User: Which surface of this poxvirus glutaredoxin-1 does the antibody Fv cover?

Target: MAQKFVTDKIKEDRITLFIKEGCPFCKRAIDFLTQRQFRKYKLSIYDIAEFKQEHELRDYFYTSTGANTVPRIFIGLTSIGGYSDMIELYQTGELYDMISVAKC

Starting Fv: VH: EVQLVESGGGLVQPGGSLRLSCAASGFDLSRYYMHWVRQAPGKGLEWVAYIHPYLGKIYYADSVKGRFTISADTSKNTAYLQMNSLRAEDTAVYYCARGKIIDLVPPGAPGPIEYWGQGTLVTVSS VL: DIQMTQSPSSLSASVGDRVTITCRASQSILLLLAWYQQKPGKAPKLLIYSARKLQSGVPSRFSGSRSGTDFTLTISSLQPEDFATYYCQQSYSRSPTFGQGTKVEIK

Predicted complex (target, then binder):
């Protein structure tokens, strides 16, 4: 159920965010990924409230990616973690490397 | 405290079978990639198989595919490796190991290995 | 399968030396490389994961770096307990392969 919900939403050709409305780090992630240097990449955003049993979805994220917090960020089909993880990858130049391996 | 205790190793003739067990304690085995990794005497490490009961993932190295079966009994918190049609080249110390959950996860990939048992020796010799 | 090639296969060093071990992947594995230490008769121990991240309880003299498909383990000042065999492993694919190992010996 939770695994299928996530795998149905993530796609090889885009960046996918799982967020919750009102989350400050989710807003930061969205703001960052809508900047000019990222405009050419497809961005899909899903609020985890869309899934009926939120705790089951968070449990899936914990088991599969090591944290049950939002945002959960996927470059193509690859999980990269949350906001601070994304910023670290950006600062080392590796975020673009990951985008190029995906079909974004 | 995370512990992994392998058992079931021993001497077996070519073509024979053995079943290895990995009793886990201090964590819920169903929530991790559980691996078997082997090391032939004087040689390097060779990954053999993994299972993730919660995610429903099982995968084998080509060298053992069709002969070995990995499984788990989550009620006993134990993983198993059924080894059939054993060959001399299967002679090794077999380690049970638990994967580390990390945030950077490609599709279908198990991540690195965090905890290792002390190993059990399998000798295949006539 | 993704081939992991370590170099050198062995090296001799003195206590206090800076030691560098290299691992090259046959294709892109992003950051998904781990380093393990193994002493004779013992199980391997995780040192570094995700190319650069230090496993809990591992001394800070160990570090990892990446340049493309080339990965490096560095021991900044070799200690007596660091004489061991070191393995890299990729976990990018479903078949997580190891390098052949690098033995670090007392000079």
């Amino acid at each position: 159920m939770a695994q299928k919900f996530v795998t149905d939403k993530i796609k090889e050709d885009r960046i996918t965010l799982f967020i919750k409305e009102g989350c400050p780090f989710c807003k930061r992630a969205i703001d960052f990924l809508t900047q000019r240097q990222f405009r050419k990449y497809k961005l899909s955003i899903y609020d985890i409230a869309e899934f009926k049993q939120e705790h089951e979805l968070r449990d899936y994220f914990y088991t599969s990616t090591g944290a049950n917090t939002v945002p959960r960020i996927f470059i193509g089909l690859t999980s990269i973690g949350g906001y601070s993880d994304m910023i670290e990858l950006y600062q080392t130049g590796e975020l673009y490397d990951m985008i190029s391996v995906a079909k974004c | 405290e995370v512990q992994l205790v392998e058992s079931g190793g021993g001497l077996v003739q070519p073509g024979g079978s053995l079943r290895l067990s990995c009793a886990a304690s201090g964590f819920d085995l169903s929530r991790y990639y559980m691996h078997w990794v082997r090391q032939a005497p004087g040689k390097g490490l060779e990954w053999v198989a993994y299972i993730h009961p919660y995610l429903g993932k099982i995968y084998y190295a080509d060298s053992v595919k069709g002969r070995f079966t990995i499984s788990a009994d989550t009620s006993k918190n134990t993983a198993y490796l059924q080894m059939n049609s054993l060959r001399a080249e299967d002679t090794a110390v077999y380690y049970c190991a638990r994967g580390k959950i990390i945030d950077l996860v490609p599709p279908g990939a198990p991540g690195p290995i965090e905890y290792w048992g002390q190993g059990t020796l399998v000798t295949v010799s006539s | 399968d993704i081939q992991m090639t370590q170099s050198p296969s062995s090296l001799s060093a003195s206590v206090g030396d800076r030691v560098t071990i290299t691992c090259r992947a046959s294709q892109s594995i992003l950051l998904l490389l781990a380093w393990y230490q193994q002493k004779p008769g013992k199980a391997p121990k995780l040192l570094i994961y995700s190319a650069r991240k230090l496993q809990s309880g591992v001394p800070s003299r160990f570090s990892g770096s990446r340049s493309g498909t080339d990965f490096t383990l560095t021991i900044s000042s070799l200690q007596p307990e660091d004489f061991a065999t070191y393995y890299c492993q990729q976990s990018y694919s479903r078949s997580p392969t190891f390098g052949q190992g690098t033995k670090v010996e007392i000079k």

Model: It covers a strand around target S79 and the neighboring helices. CDR-H3 follows the strand, VH R31 reaches target D59, and VL R52 and VL R66 face an acidic patch around target E94. All structures and binding effects here are computed estimates, untested by experiment.

Numbering is sequential along each chain. Binder residues carry VH or VL, and unprefixed residues belong to the target. Each trial is compared with the working design, the best so far.

User: What does VL R52P do?

Model: Computed binding goes down. The CDR-L2 arginine forms a salt bridge with E94, whereas proline makes no lasting contact, so the lost charge pair probably matters.

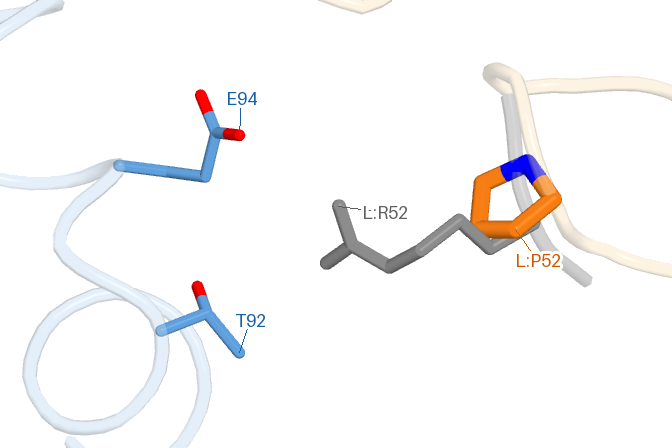
VL R52P near T92 and E94, with the old side chain gray, the new one orange and target residues blue. Here and below, any dashes link polar atoms that lie close in one sampled model; the text goes by what most predictions agree on, which may be fewer bonds.

User: And VH D103Y, in CDR-H3?

Model: The modelled interface holds level, and aspartate stays. Tyrosine removes a negative charge near D85 and rests against I80, G81 and D85, while VL K53 pairs with E88. Losing the backbone hydrogen bond with G81 may offset those gains.

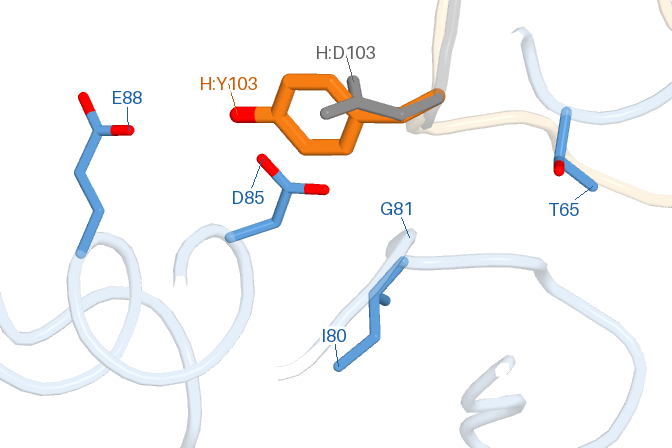
VH D103Y with I80, G81 and D85.

User: What about VH L55V/I101L/I102Y?

Model: Computed binding goes down sharply. Originally, VH L55 lies against Y60, VH I101 meets G66, and VH I102 grazes S64 and T65. The variant cannot be placed reliably, so contacts cannot identify a responsible mutation.

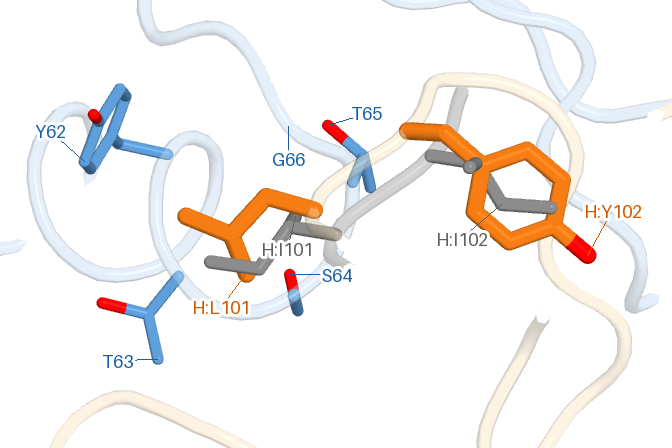
VH I101L/I102Y beside the target stretch from Y62 to G66.

User: How does VL R52E fare?

Model: The modelled interface deteriorates severely, and no dependable pose emerges. Glutamate replaces the positive partner of E94 with a like charge, plausibly turning attraction into repulsion.

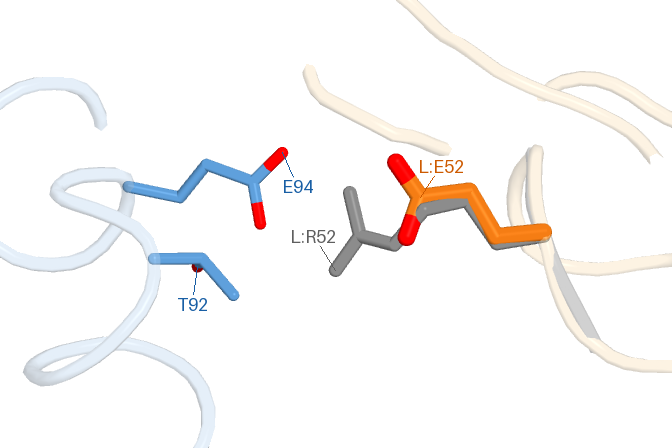
VL R52E, drawn on the working design's pose, near T92 and E94.

User: What happens with VH P107I?

Model: Computed binding goes up, and the mutation joins the working design. Proline rests on L77, whereas isoleucine reaches F74 and forms a backbone hydrogen bond with L77. Unlike proline, it has a backbone NH to donate, which may help alongside its hydrophobic side chain. The VH L55 backbone also gains a bond to Q3.

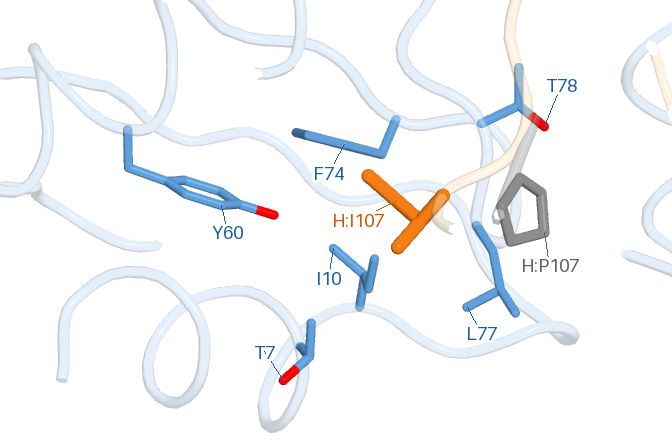
VH P107I with I10, F74 and L77.

User: And VH I101Y/I102L/D103L?

Model: Computed binding goes far down. The isoleucines only brush the region around T65, but VH D103 hydrogen-bonds to S79 and G81. Losing that polar side chain or crowding the loop could hurt, though the new pose is too uncertain to tell.

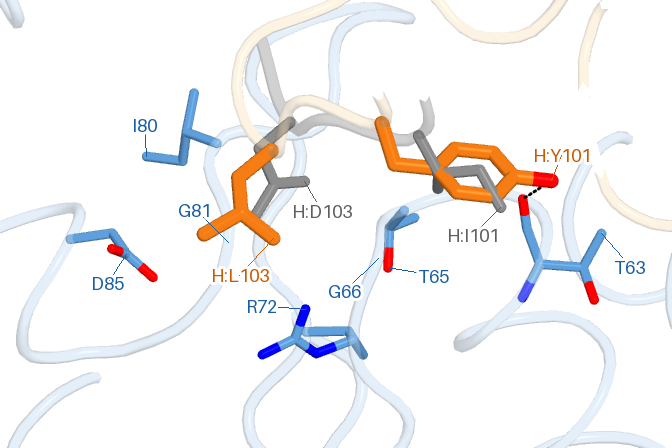
VH I101Y/D103L with T65, G66, G81 and D85.

User: What does VH L104Q change?

Model: The modelled interface improves, so glutamine is carried forward. It preserves leucine's contacts with S79, I80 and M98, reaches L89, and adds a hydrogen bond to the I80 backbone. Its amide seems to suit a site offering both packing and a polar partner. Nearby, VH D103 trades packing against I80 for a backbone bond with T65.

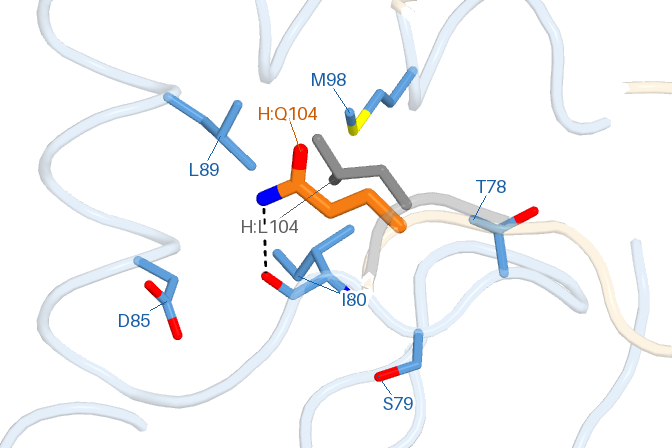
VH L104Q with I80, L89 and M98.

User: How about VL L31R, in CDR-L1?

Model: Computed binding is essentially unchanged, and leucine remains. Arginine replaces packing against E94 with salt bridges to E88 and E94. However, VH D103 loses its T65 backbone bond and VH Q104 leaves M98, perhaps cancelling the benefit.

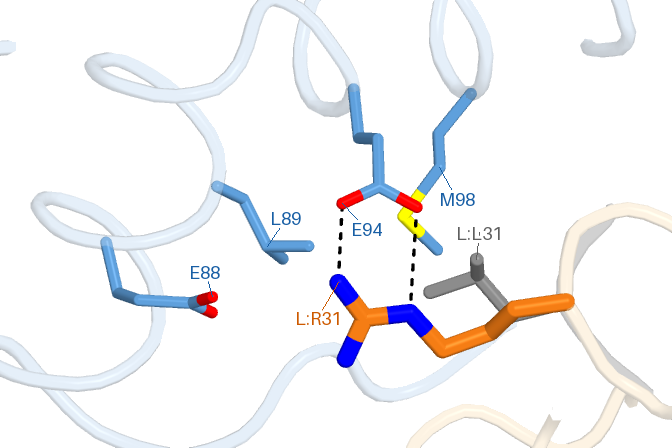
VL L31R with E88, L89 and E94.

User: What comes of VH I102Q/D103Y/Q104F?

Model: The modelled interface deteriorates greatly. VH Q102 stays peripheral, VH Y103 gives up aspartate's R72 salt bridge and G81 hydrogen bond, and VH F104 loses glutamine's bonds to S79 and I80. New aromatic packing and hydrogen bonds elsewhere apparently cannot compensate, although the trial isolates no single mutation.

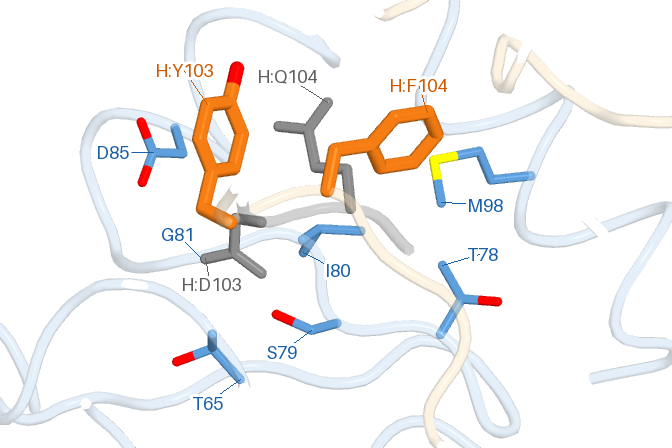
VH D103Y/Q104F with S79, I80, G81 and M98.

User: And VH D103G/P106R with VL L30I?

Model: Computed binding goes up, and all three enter the working design. Glycine gives up the R72 salt bridge but removes the charge near D85, bonding through its backbone to T65, S79 and G81. Arginine pairs with E12, where proline made little contact. VL I30 exchanges D97 for T78 while keeping M98 and V101.

Elsewhere, VH Y54 bonds to D59, VH V105 bonds to S79 and VH I107 reaches I10, while VH Q104 loses its S79, L89 and M98 contacts. The credit belongs to the combination.

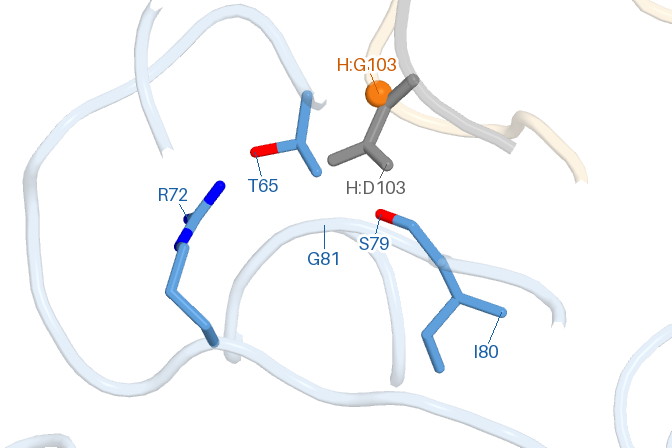
VH D103G with T65, R72, S79 and G81.

User: What about VH I102R/G103D with VL Y92S?

Model: Computed binding goes down steeply. Aspartate regains R72 but returns a negative charge beside D85 and loses the G81 backbone bond. VH R102 hardly engages the target, and VL S92 loses tyrosine's faint contact with V101. Aspartate may contribute, but earlier working designs accommodate it, so the cause is unresolved.

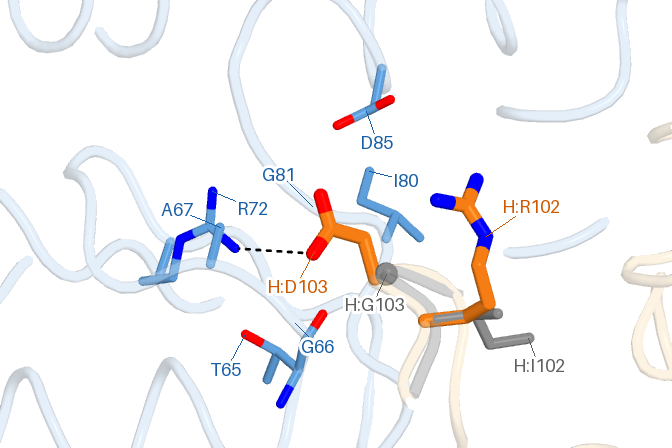
VH I102R/G103D with T65, R72, G81 and D85.

User: What does VH R31Q do in CDR-H1?

Model: The modelled interface deteriorates. Glutamine keeps the T63 hydrogen bond but cannot form the D59 salt bridge. Bonds from VH Y54 to D59 and VH G103 to G81 also disappear, so the cost may reflect these losses together.

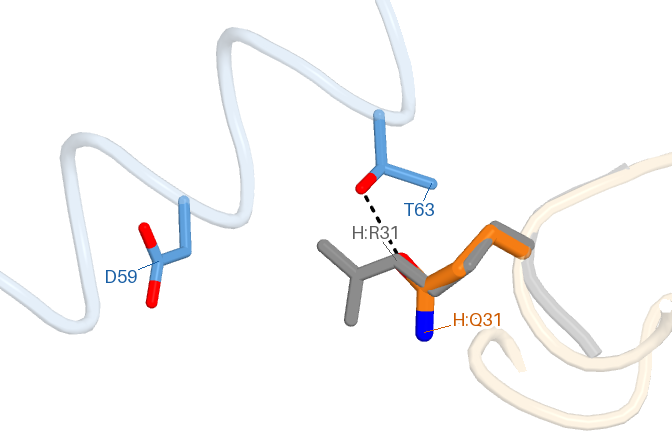
VH R31Q with D59 and T63.

User: And VL R52Y?

Model: Here computed binding goes down. Tyrosine still lies against E94 but offers a hydrogen bond in place of the salt bridge. Together with proline and glutamate, this suggests that the position favors positive charge.

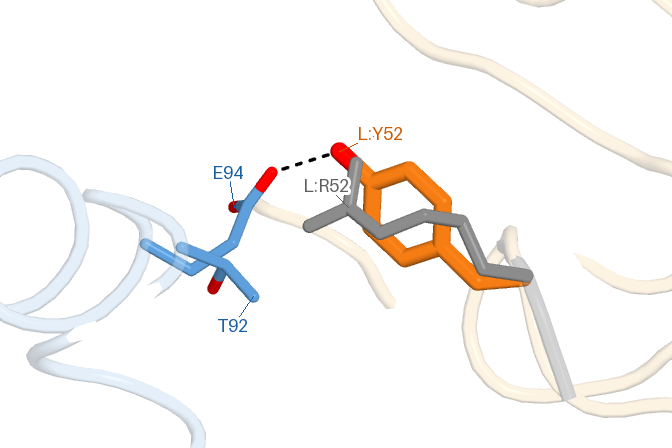
VL R52Y with T92 and E94.

User: How does VH Y54H fare in CDR-H2?

Model: Computed binding stays about the same, and tyrosine is retained. Its D59 hydrogen bond and packing against Y60 and T63 give way to glancing contacts. The contacts do not explain why this costs so little.

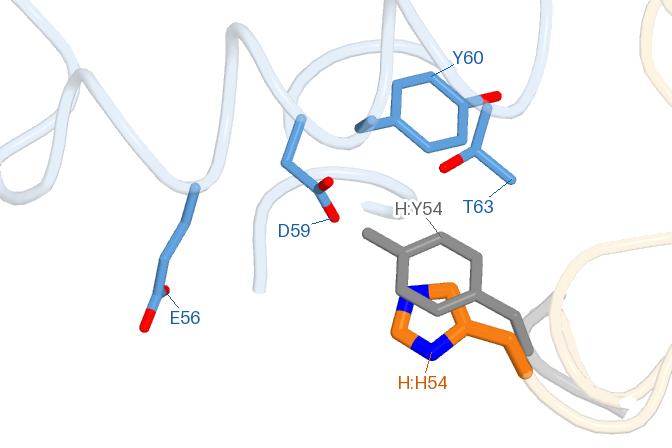
VH Y54H with D59, Y60 and T63.

User: What about VH Y54L with VL I30K/L31I?

Model: The modelled interface deteriorates markedly. VH L54 only skims T63, VL K30 keeps M98 but loses T78 and V101, and VL I31 leaves M98. VL R66 also loses its E94 salt bridge. Disrupted hydrophobic packing in CDR-L1 is a plausible cause, though it is not isolated.

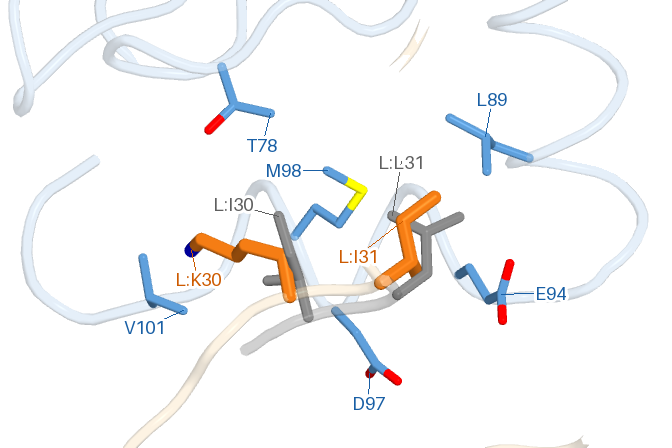
VL I30K/L31I with T78, E94, M98 and V101.

User: And VL L31Y alone?

Model: Computed binding goes down a long way. Leucine touches M98, while tyrosine reaches L89 and E94 too. Broader contact does not explain the drop, though the ring may be too bulky here.

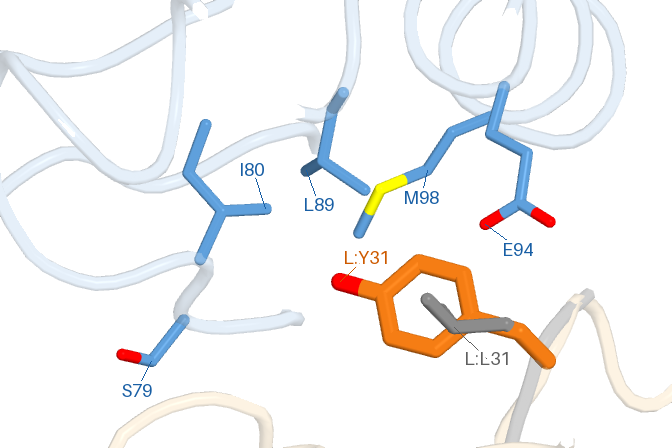
VL L31Y with L89, E94 and M98.

User: What happens with VH R31K/Y54L/G103Q?

Model: The modelled interface comes out about even, leaving the working design unchanged. Lysine and leucine lose the D59 interactions and merely brush T63. Glutamine hydrogen-bonds to R72 and D85, and VH R106 gains packing against T78, possibly balancing those losses.

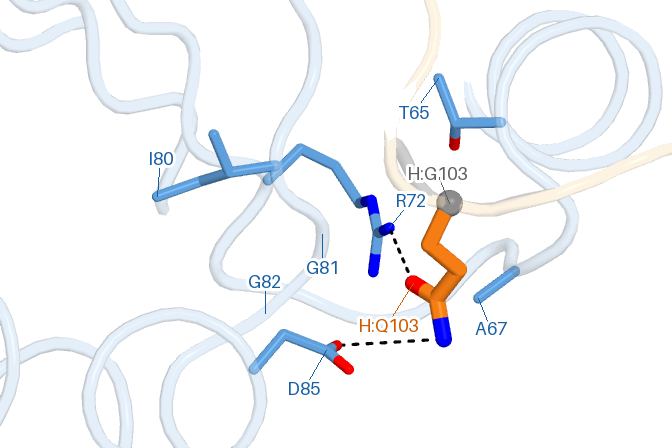
VH G103Q with R72, G81 and D85.

User: Which design is best overall?

Model: It carries VH D103G/L104Q/P106R/P107I and VL L30I, with a confidently modelled interface and computed binding far above the start.

Final Fv: VH: EVQLVESGGGLVQPGGSLRLSCAASGFDLSRYYMHWVRQAPGKGLEWVAYIHPYLGKIYYADSVKGRFTISADTSKNTAYLQMNSLRAEDTAVYYCARGKIIGQVRIGAPGPIEYWGQGTLVTVSS VL: DIQMTQSPSSLSASVGDRVTITCRASQSIILLLAWYQQKPGKAPKLLIYSARKLQSGVPSRFSGSRSGTDFTLTISSLQPEDFATYYCQQSYSRSPTFGQGTKVEIK

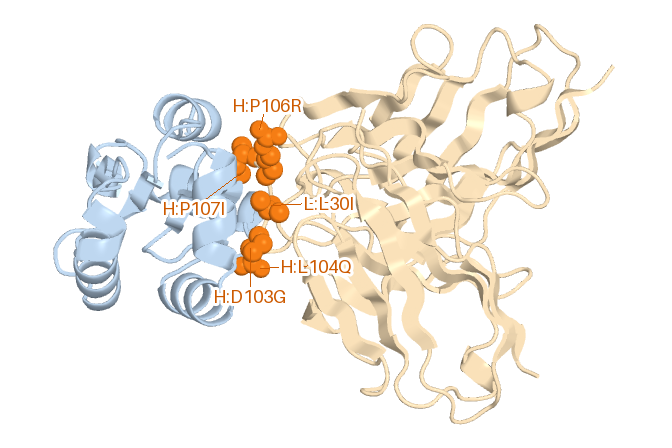
The final complex, with the target pale blue, the binder pale orange and mutated side chains as orange spheres.

User: What does this target want from a binder?

Model: The predictions favor a CDR-H3 that hydrogen-bonds along the target backbone from L77 to G81. Single mutations support polar VH Q104 and hydrophobic VH I107, while small VH G103 and positive VH R106 have support only in combination with VL I30. Around that loop, they favor aliphatic VL I30 and VL L31 against M98, and arginines facing acids: VH R31 at D59 and VL R52 at E94. VL R66 also pairs with E94 and D97, though no trial varies it. VH Y54 tolerates histidine.

They disfavor removing the positive charge of VL R52, replacing VH R31 with glutamine, or putting tyrosine in place of VL L31. Every combination altering VH I102 also sends computed binding far down, so that position deserves caution despite its sparse contacts.